Scientist: A threonine sits on a target helix between charged side chains and a patch of leucines, with a small helical binder lying across it. The target is a biotin carboxylation domain-containing protein.

The target sequence is: MSGLAMDPASSSAIDDNDFDEDHGEHHPHRNSVHHKLRASSSIMQLKKLLVANRGEIPIRIFRTAHELSLHTVAVYSHEDRLSMHRQKADEAYEIGARGQYTPVGAYLAGDEIIKIAVEHNVNMIHPGYGFLSENAEFARNVEKAGLIVSL

The starting minibinder, 70 residues long, is: MSREAREVLAYALRIMDGVDREYAGAPPEERRRRREDKKRQVRQIMHVYVPEEAAYRRAVRAFEREMAGR

Predicted structure:
Amino acid sequence: MSGLAMDPASSSAIDDNDFDEDHGEHHPHRNSVHHKLRASSSIMQLKKLLVANRGEIPIRIFRTAHELSLHTVAVYSHEDRLSMHRQKADEAYEIGARGQYTPVGAYLAGDEIIKIAVEHNVNMIHPGYGFLSENAEFARNVEKAGLIVSL
Amino acid sequence: MSREAREVLAYALRIMDGVDREYAGAPPEERRRRREDKKRQVRQIMHVYVPEEAAYRRAVRAFEREMAGR
């Protein structure tokens, strides 16, 4: 089974799973991980935002997205696999295979990022600034894939 | 404006009040920078909830108008 629960770099670590359970989605006595800013809009209407960037840029965007009751998706190069922006998102996926891209080049791999977004039911891609943020071809391809691109 | 767009606008404005509170003790330049960054992010992200372009542009104009009065 190669699903998300069995990802090799993540929740398979026994001790780390206990920490993630403190942030469980259905903690009736805590309001830490459930933001109901959309007036408790149904979970079936939850929207996902992917930030196609690294470092502080996605961290700041994820915060605003969470305040707007969005589910967040990070992407990361292999070199950034331990980075904080991966950890601050609700989901995170490596761009390409190990060694396929340079550390910066991964964040310019627009087709790979769109593939990740489609595969994981993302509704919107936010490119931050730099990287793909001024790439008109990327923006067109995001829209062709049925997604909203932040400009 | 649709009911959904009005609800998103209300949440957006509440978020802007929150950033003003969070940075109330910061120097004026930092408060302005953080407020402008948050305003831009909220405007961009509202698009996911108001996907039809004309409706989105109307919601953005309402948001910007409200922010200009603050």

Colleague: That threonine is the target's Thr64, and the binder's second helix covers it. The first helix reaches the target's Leu37, Glu67 and Leu68. Every structure and outcome we discuss is computed, and none has been tested by experiment. We compare each mutant with the incumbent, the best design so far.

Scientist: Take K38L. The binder's Lys38 packs against and hydrogen-bonds to the target's Thr64, and forms a salt bridge with Glu67, though it lies near the positive Arg63.

Colleague: That is predicted to be very harmful, and no reliable binding arrangement emerges. Leucine offers neither a charge nor a hydrogen bond, which probably matters on this polar stretch.

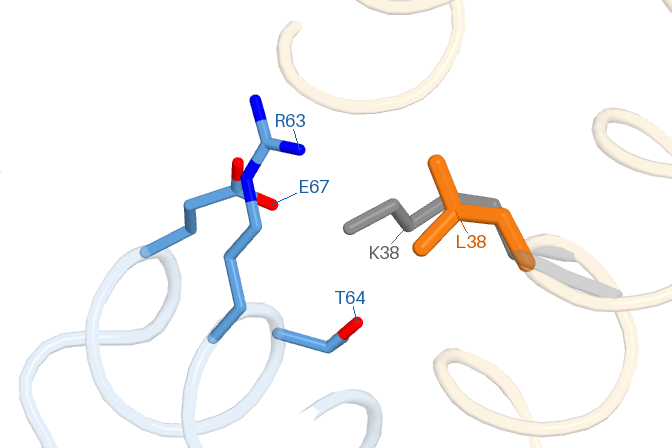
K38L beside the target's Arg63, Thr64 and Glu67, with the old side chain gray, the new one orange and target residues blue. The close-ups each come from a single predicted structure, whose polar contacts are dashed; the text goes by what most predictions agree on, which may be fewer bonds.

Scientist: What about E22A/K38E? It changes that same lysine along with Glu22, which pairs with the target's Arg63.

Colleague: The pair is predicted to be harmful. Ala22 has no stable partner. Glu38 keeps the Thr64 contacts but faces the like charge of Glu67, and the binder's Gln41 loses its hydrogen bond to Thr64. Either missing salt bridge could contribute.

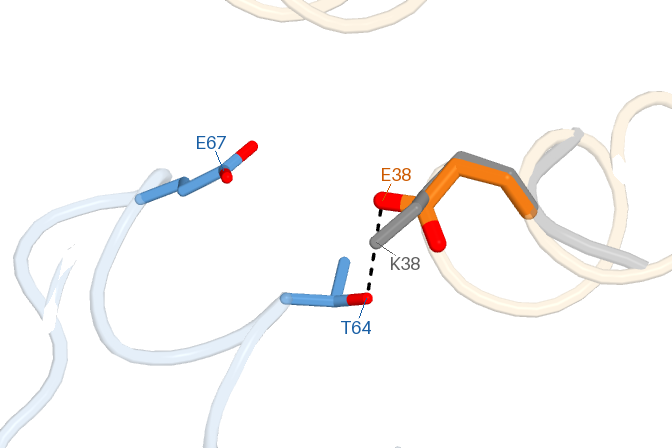
K38E with the target's Thr64 and Glu67.

Scientist: And K38H/V48W? Besides the lysine, it replaces Val48, which rests against the target's Lys47, Leu70 and Met124.

Colleague: This mutant is predicted to be severely harmful, leaving the binder's placement uncertain. Histidine is shorter than lysine and mostly neutral, and tryptophan may be too bulky, but their effects can't be separated.

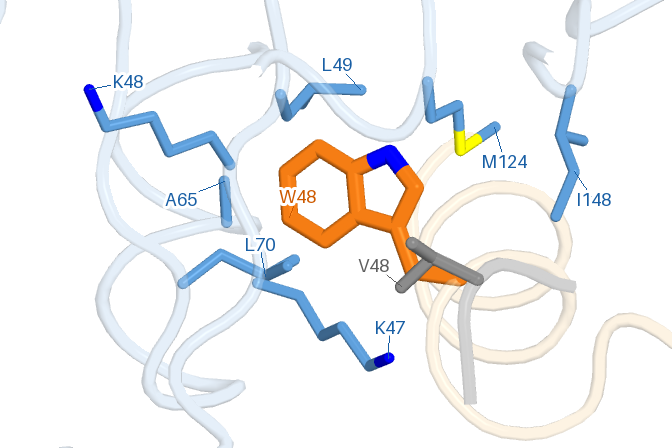
V48W among target residues including Lys47, Leu70 and Met124.

Scientist: How does G18E fare? Gly18, in the first helix, makes no lasting contact with the target.

Colleague: It is predicted to be helpful, and becomes the incumbent. Glu18 makes no lasting contact either, so the interface doesn't explain the gain. Glutamate favors a helix more than glycine does and may steady the binder.

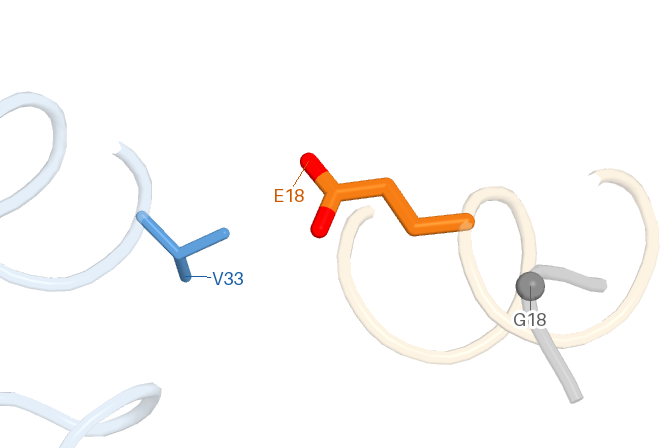
G18E shown with the target's Val33.

Scientist: Then V8N, where the binder's valine only grazes the target's Met44?

Colleague: That replacement is predicted to be harmful. Asn8 finds no regular partner and the binder shifts. Its Tyr23 and Arg34 engage the target's Arg60, and Arg34 pairs with Glu56, but Val48 comes off the target's Asn123 and Tyr49 off Lys47. Polar asparagine may suit both the helix and the nearby methionine poorly.

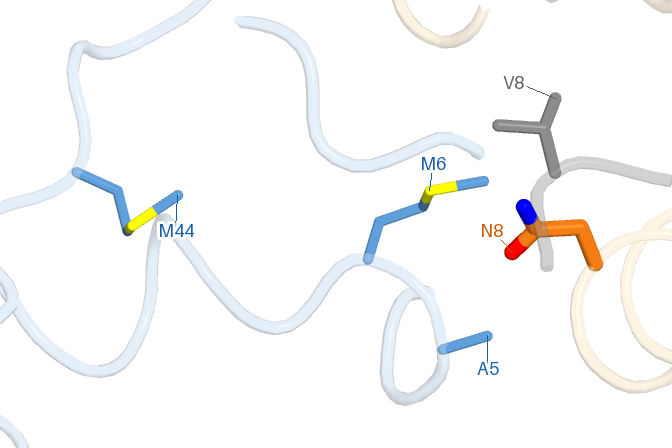
V8N with the target's Ala5, Met6 and Met44.

Scientist: What happens with I45F? The binder's Ile45 nestles among the target's Leu49, Thr64, Ala65, Leu68 and Leu70.

Colleague: It is predicted to be very harmful. Phe45 keeps those neighbors and also reaches Ile61 and His126, but the binder moves. The ring likely overfills the pocket, so touching more residues need not mean fitting better.

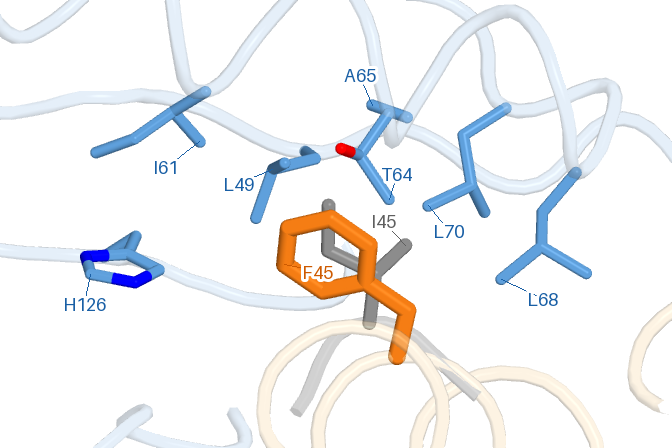
I45F amid the target's Leu49, Ile61, Thr64, Ala65, Leu68, Leu70 and His126.

Scientist: Consider K38N/V48W. In the incumbent, Lys38 holds the target's Thr64 and Glu67, while Val48 touches Lys47, Leu70, Asn123 and Met124.

Colleague: Together they are predicted to be highly harmful, with no trustworthy complex. Asparagine can hydrogen-bond but cannot make a salt bridge. Tryptophan is again suspect, though changing the lysine alone can be enough to lose the arrangement.

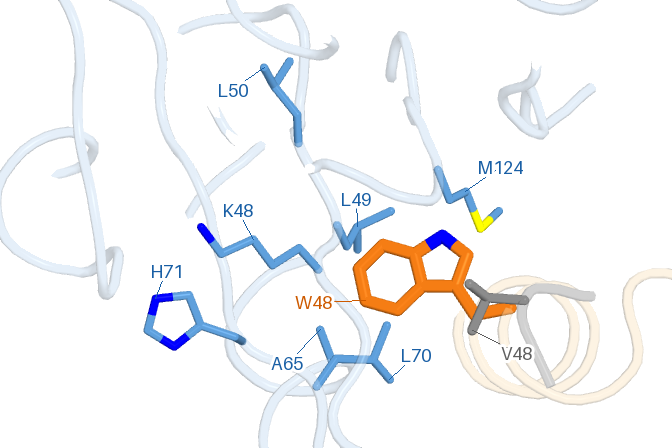
V48W near target residues including Leu49, Leu70 and Met124.

Scientist: What of V8L/R34Q? Val8 brushes the target's Met44, and Arg34 lies close to the target's equally positive Arg60.

Colleague: This combination is predicted to be helpful and takes over as incumbent, keeping Glu18. Leu8 packs against the target's Ile43, Gln34 hydrogen-bonds to Arg60, and the binder's Asp37 gains a salt bridge to that arginine. Longer hydrophobic reach and relief of repulsion are both plausible, and neither can take the credit alone.

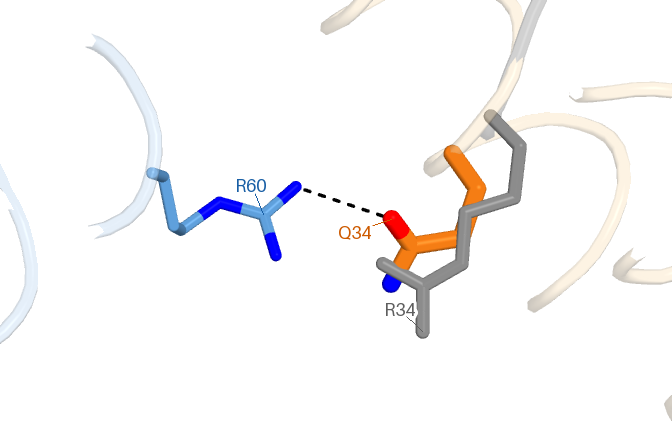
R34Q facing the target's Arg60.

Scientist: And Y11F/V42I? Tyr11 lies against the target's Leu37 and Leu68 and hydrogen-bonds to the Glu67 backbone. Val42 also touches Leu68.

Colleague: The mutant is predicted to be harmful. Phe11 now lies against Lys36 and Leu37, and Ile42 only skims Thr64 and Leu68. The binder's Gln41 loses the target's Ile61, and its Gln44 loses a hydrogen bond to Ser150. Looser packing around Leu68 may be responsible, through either replacement.

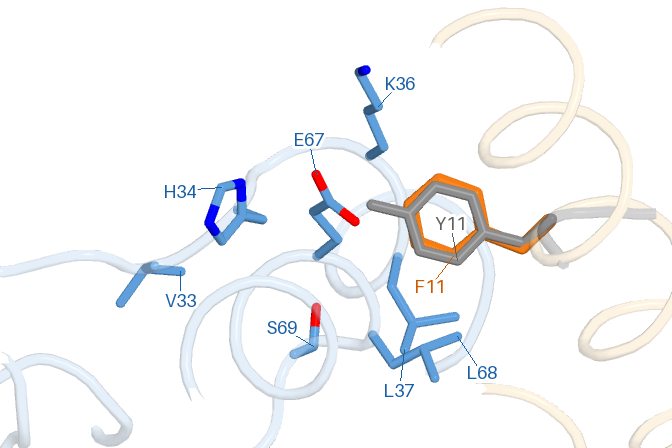
Y11F with target residues including Lys36, Leu37, Glu67 and Leu68.

Scientist: How about P51L? This proline sits in a binder loop, in faint contact with the target's Ile148.

Colleague: It is predicted to be very harmful, and the binder has no dependable position. So slight a contact hardly explains that. Proline's rigidity may shape the loop after the second helix.

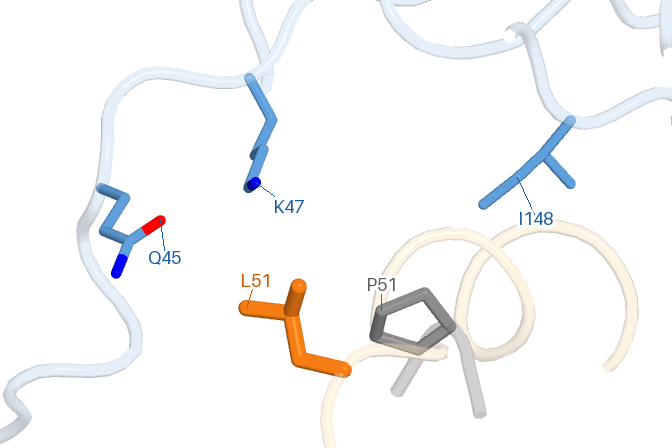
P51L with the target's Gln45, Lys47 and Ile148.

Scientist: What does Q44I do? The binder's Gln44 packs against the target's His126 and hydrogen-bonds to it and to Ser150.

Colleague: Isoleucine there is predicted to be strongly harmful. It makes only glancing contact with Met124, His126 and Ser150. The binder's Gln41 turns to His126, giving up its Thr64 hydrogen bond and Ile61 packing. The spot seems to need a polar tip, whose loss also unsettles a neighbor.

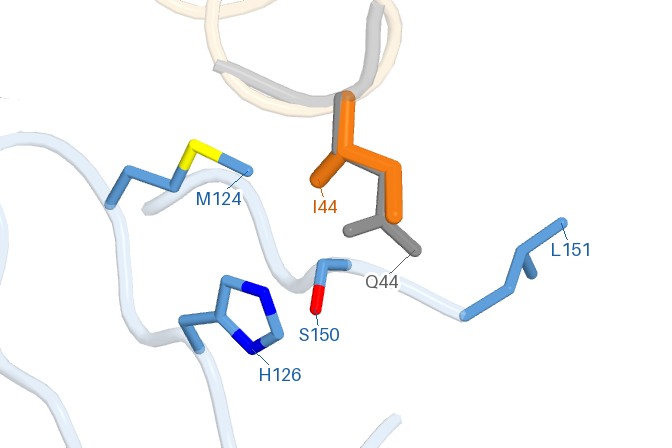
Q44I with the target's Met124, His126, Ser150 and Leu151.

Scientist: Take V48A/P51E. Val48 sits against the target's Lys47, Leu70, Asn123 and Met124, and Pro51 brushes Ile148.

Colleague: These are predicted to be very harmful together, yielding no convincing complex. Alanine might leave a gap and glutamate might loosen the loop. Since losing the proline can be so costly by itself, we learn little about Val48.

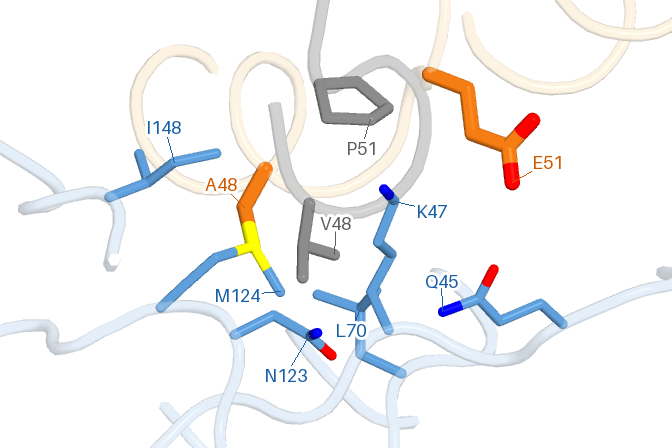
V48A/P51E with target residues including Lys47, Leu70, Met124 and Ile148.

Scientist: And I15F/E18Q? Ile15 packs against the target's Glu67 and Leu68, while Glu18 has no regular partner.

Colleague: That pair is predicted to be severely harmful, and the binding geometry becomes unreliable. A ring might crowd the target's helix, but the lost charge at binder position 18 could also matter.

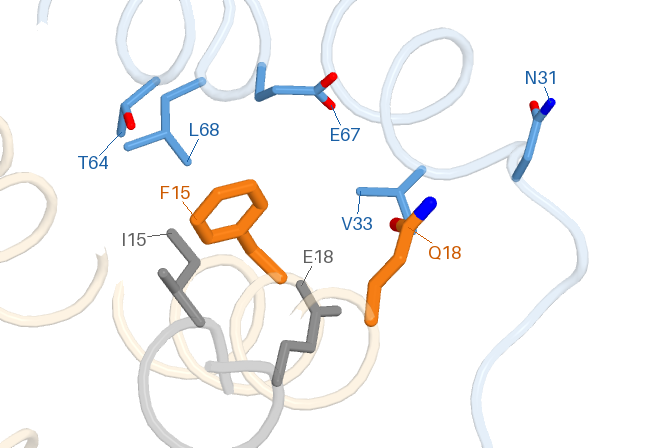
I15F/E18Q with target residues including Val33, Glu67 and Leu68.

Scientist: What about Y11L alone, replacing the tyrosine that touches the target's Leu37, Leu68 and Glu67 backbone?

Colleague: Leucine is predicted to be helpful, so this mutant is the new incumbent. Leu11 keeps Leu37 and Leu68 and adds the target's Met44. The tyrosine's hydrogen bond goes, as does the one from the binder's Gln44 to Ser150, so neither looks essential. An aliphatic side chain apparently fits this greasy patch better than a ring.

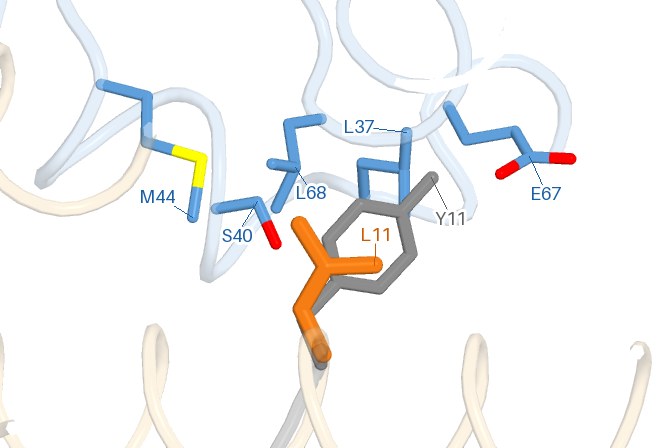
Y11L with the target's Leu37, Ser40, Met44, Glu67 and Leu68.

Scientist: Then I15V, trimming the isoleucine that lies on the target's Glu67 and Leu68?

Colleague: It is predicted to be harmless, with no real gain, so the incumbent keeps Ile15. Valine touches the same residues, suggesting that the extra carbon adds little.

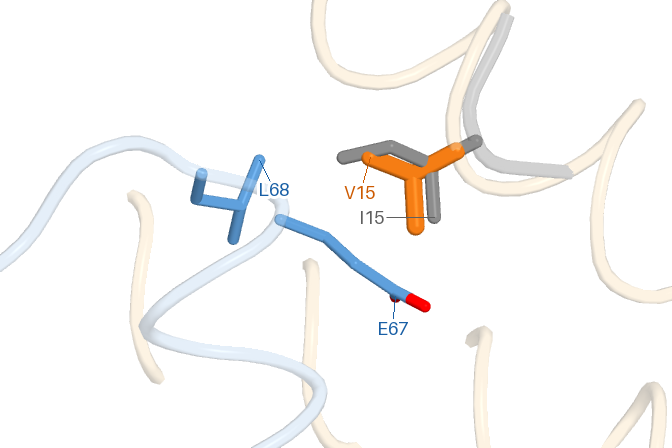
I15V against the target's Glu67 and Leu68.

Scientist: How does E4D/L8M fare? In the incumbent, Glu4 packs against the target's Ile43, and Leu8 now rests on Met44.

Colleague: This mutant is predicted to be harmful. Asp4 and Met8 each just graze Met44. Shorter aspartate and more flexible methionine may loosen this end of the helix, though their shares are unknown.

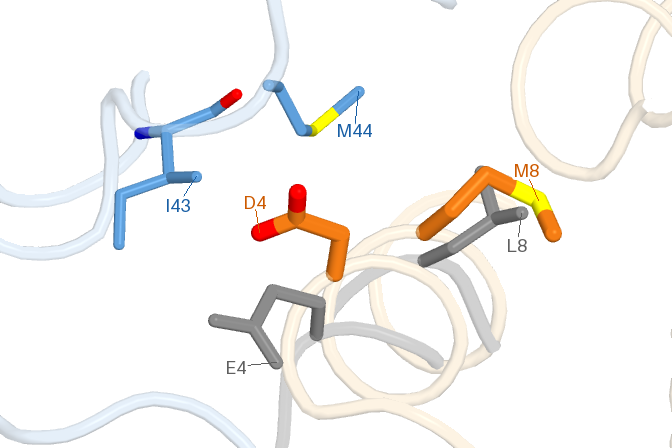
E4D/L8M with the target's Ile43 and Met44.

Scientist: And E4A, at that same glutamate beside the target's Ile43?

Colleague: Alanine is predicted to be harmless, leaving the incumbent in place. Ala4 has no stable contact and the binder shifts, so the glutamate's packing seems dispensable. That hints that the previous loss came from Met8, or from aspartate's poorer fit in a helix.

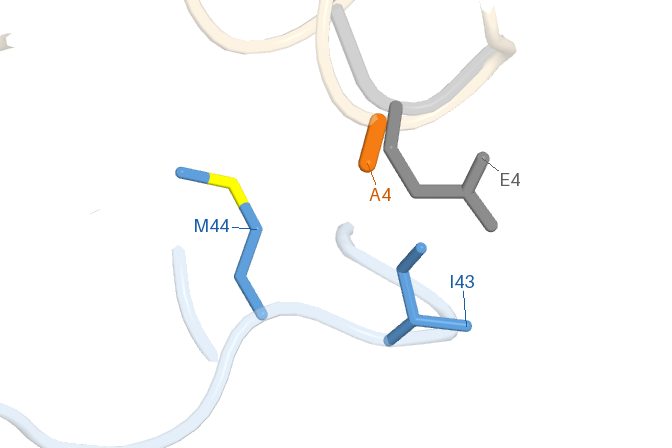
E4A with the target's Ile43 and Met44.

Scientist: What about I45K, at the isoleucine enclosed by the target's Leu49, Thr64, Ala65, Leu68 and Leu70?

Colleague: That is predicted to be extremely harmful, with no credible placement for the binder. Burying a charge in a hydrophobic pocket is probably too costly.

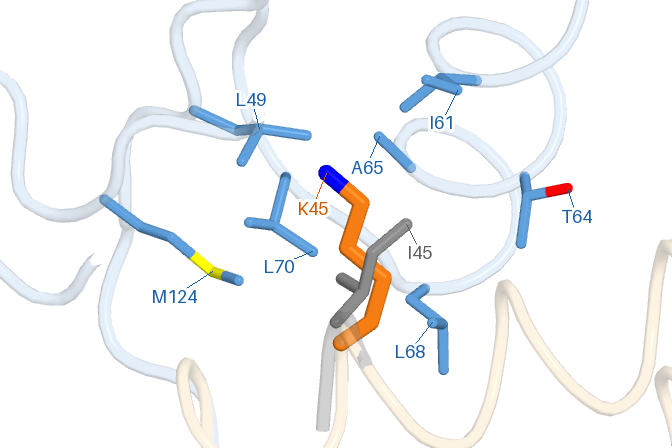
I45K among target residues including Leu49, Thr64, Ala65, Leu68 and Leu70.

Scientist: Which design comes out best overall?

Colleague: The one carrying V8L/Y11L/G18E/R34Q. Its modelled interface is confident, and it is predicted to be far better than the start.

Its sequence is: MSREARELLALALRIMDEVDREYAGAPPEERRRQREDKKRQVRQIMHVYVPEEAAYRRAVRAFEREMAGR

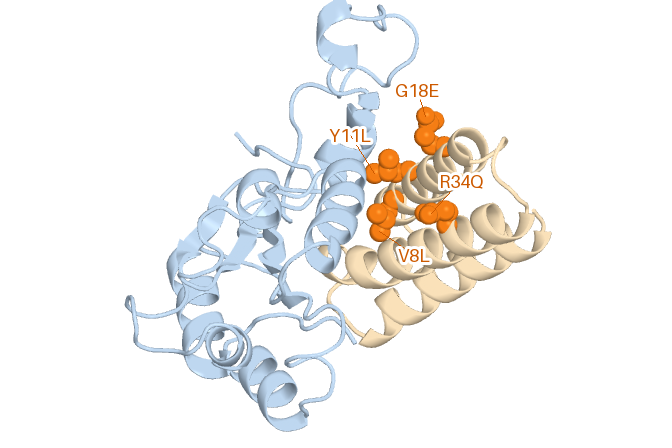
The final complex, with the target pale blue, the binder pale orange and side chains that differ from the start as orange spheres.

Scientist: So what does this target want from a binder?

Colleague: On the second helix, the predictions favor a medium-sized hydrophobe, Ile45, in the target's leucine-lined pocket, with polar residues nearby: Lys38 for Thr64 and Glu67, Gln41 for Thr64, and Gln44 for His126. Neutral Gln34 appears to suit the target's Arg60, though it arrives together with Leu8. The binder's Val48 and Tyr49 cover the target's Lys47 and Leu70, and Glu22 pairs with Arg63, but none of these is changed in isolation.

On the first helix, they favor leucines at positions 8 and 11 for the target's patch around Met44, isoleucine or valine at 15, and glutamate over glycine at 18. Position 4 accepts alanine. They argue against a ring or a charge at binder position 45, a hydrophobe in place of Lys38 or Gln44, asparagine at 8, and giving up the loop's Pro51.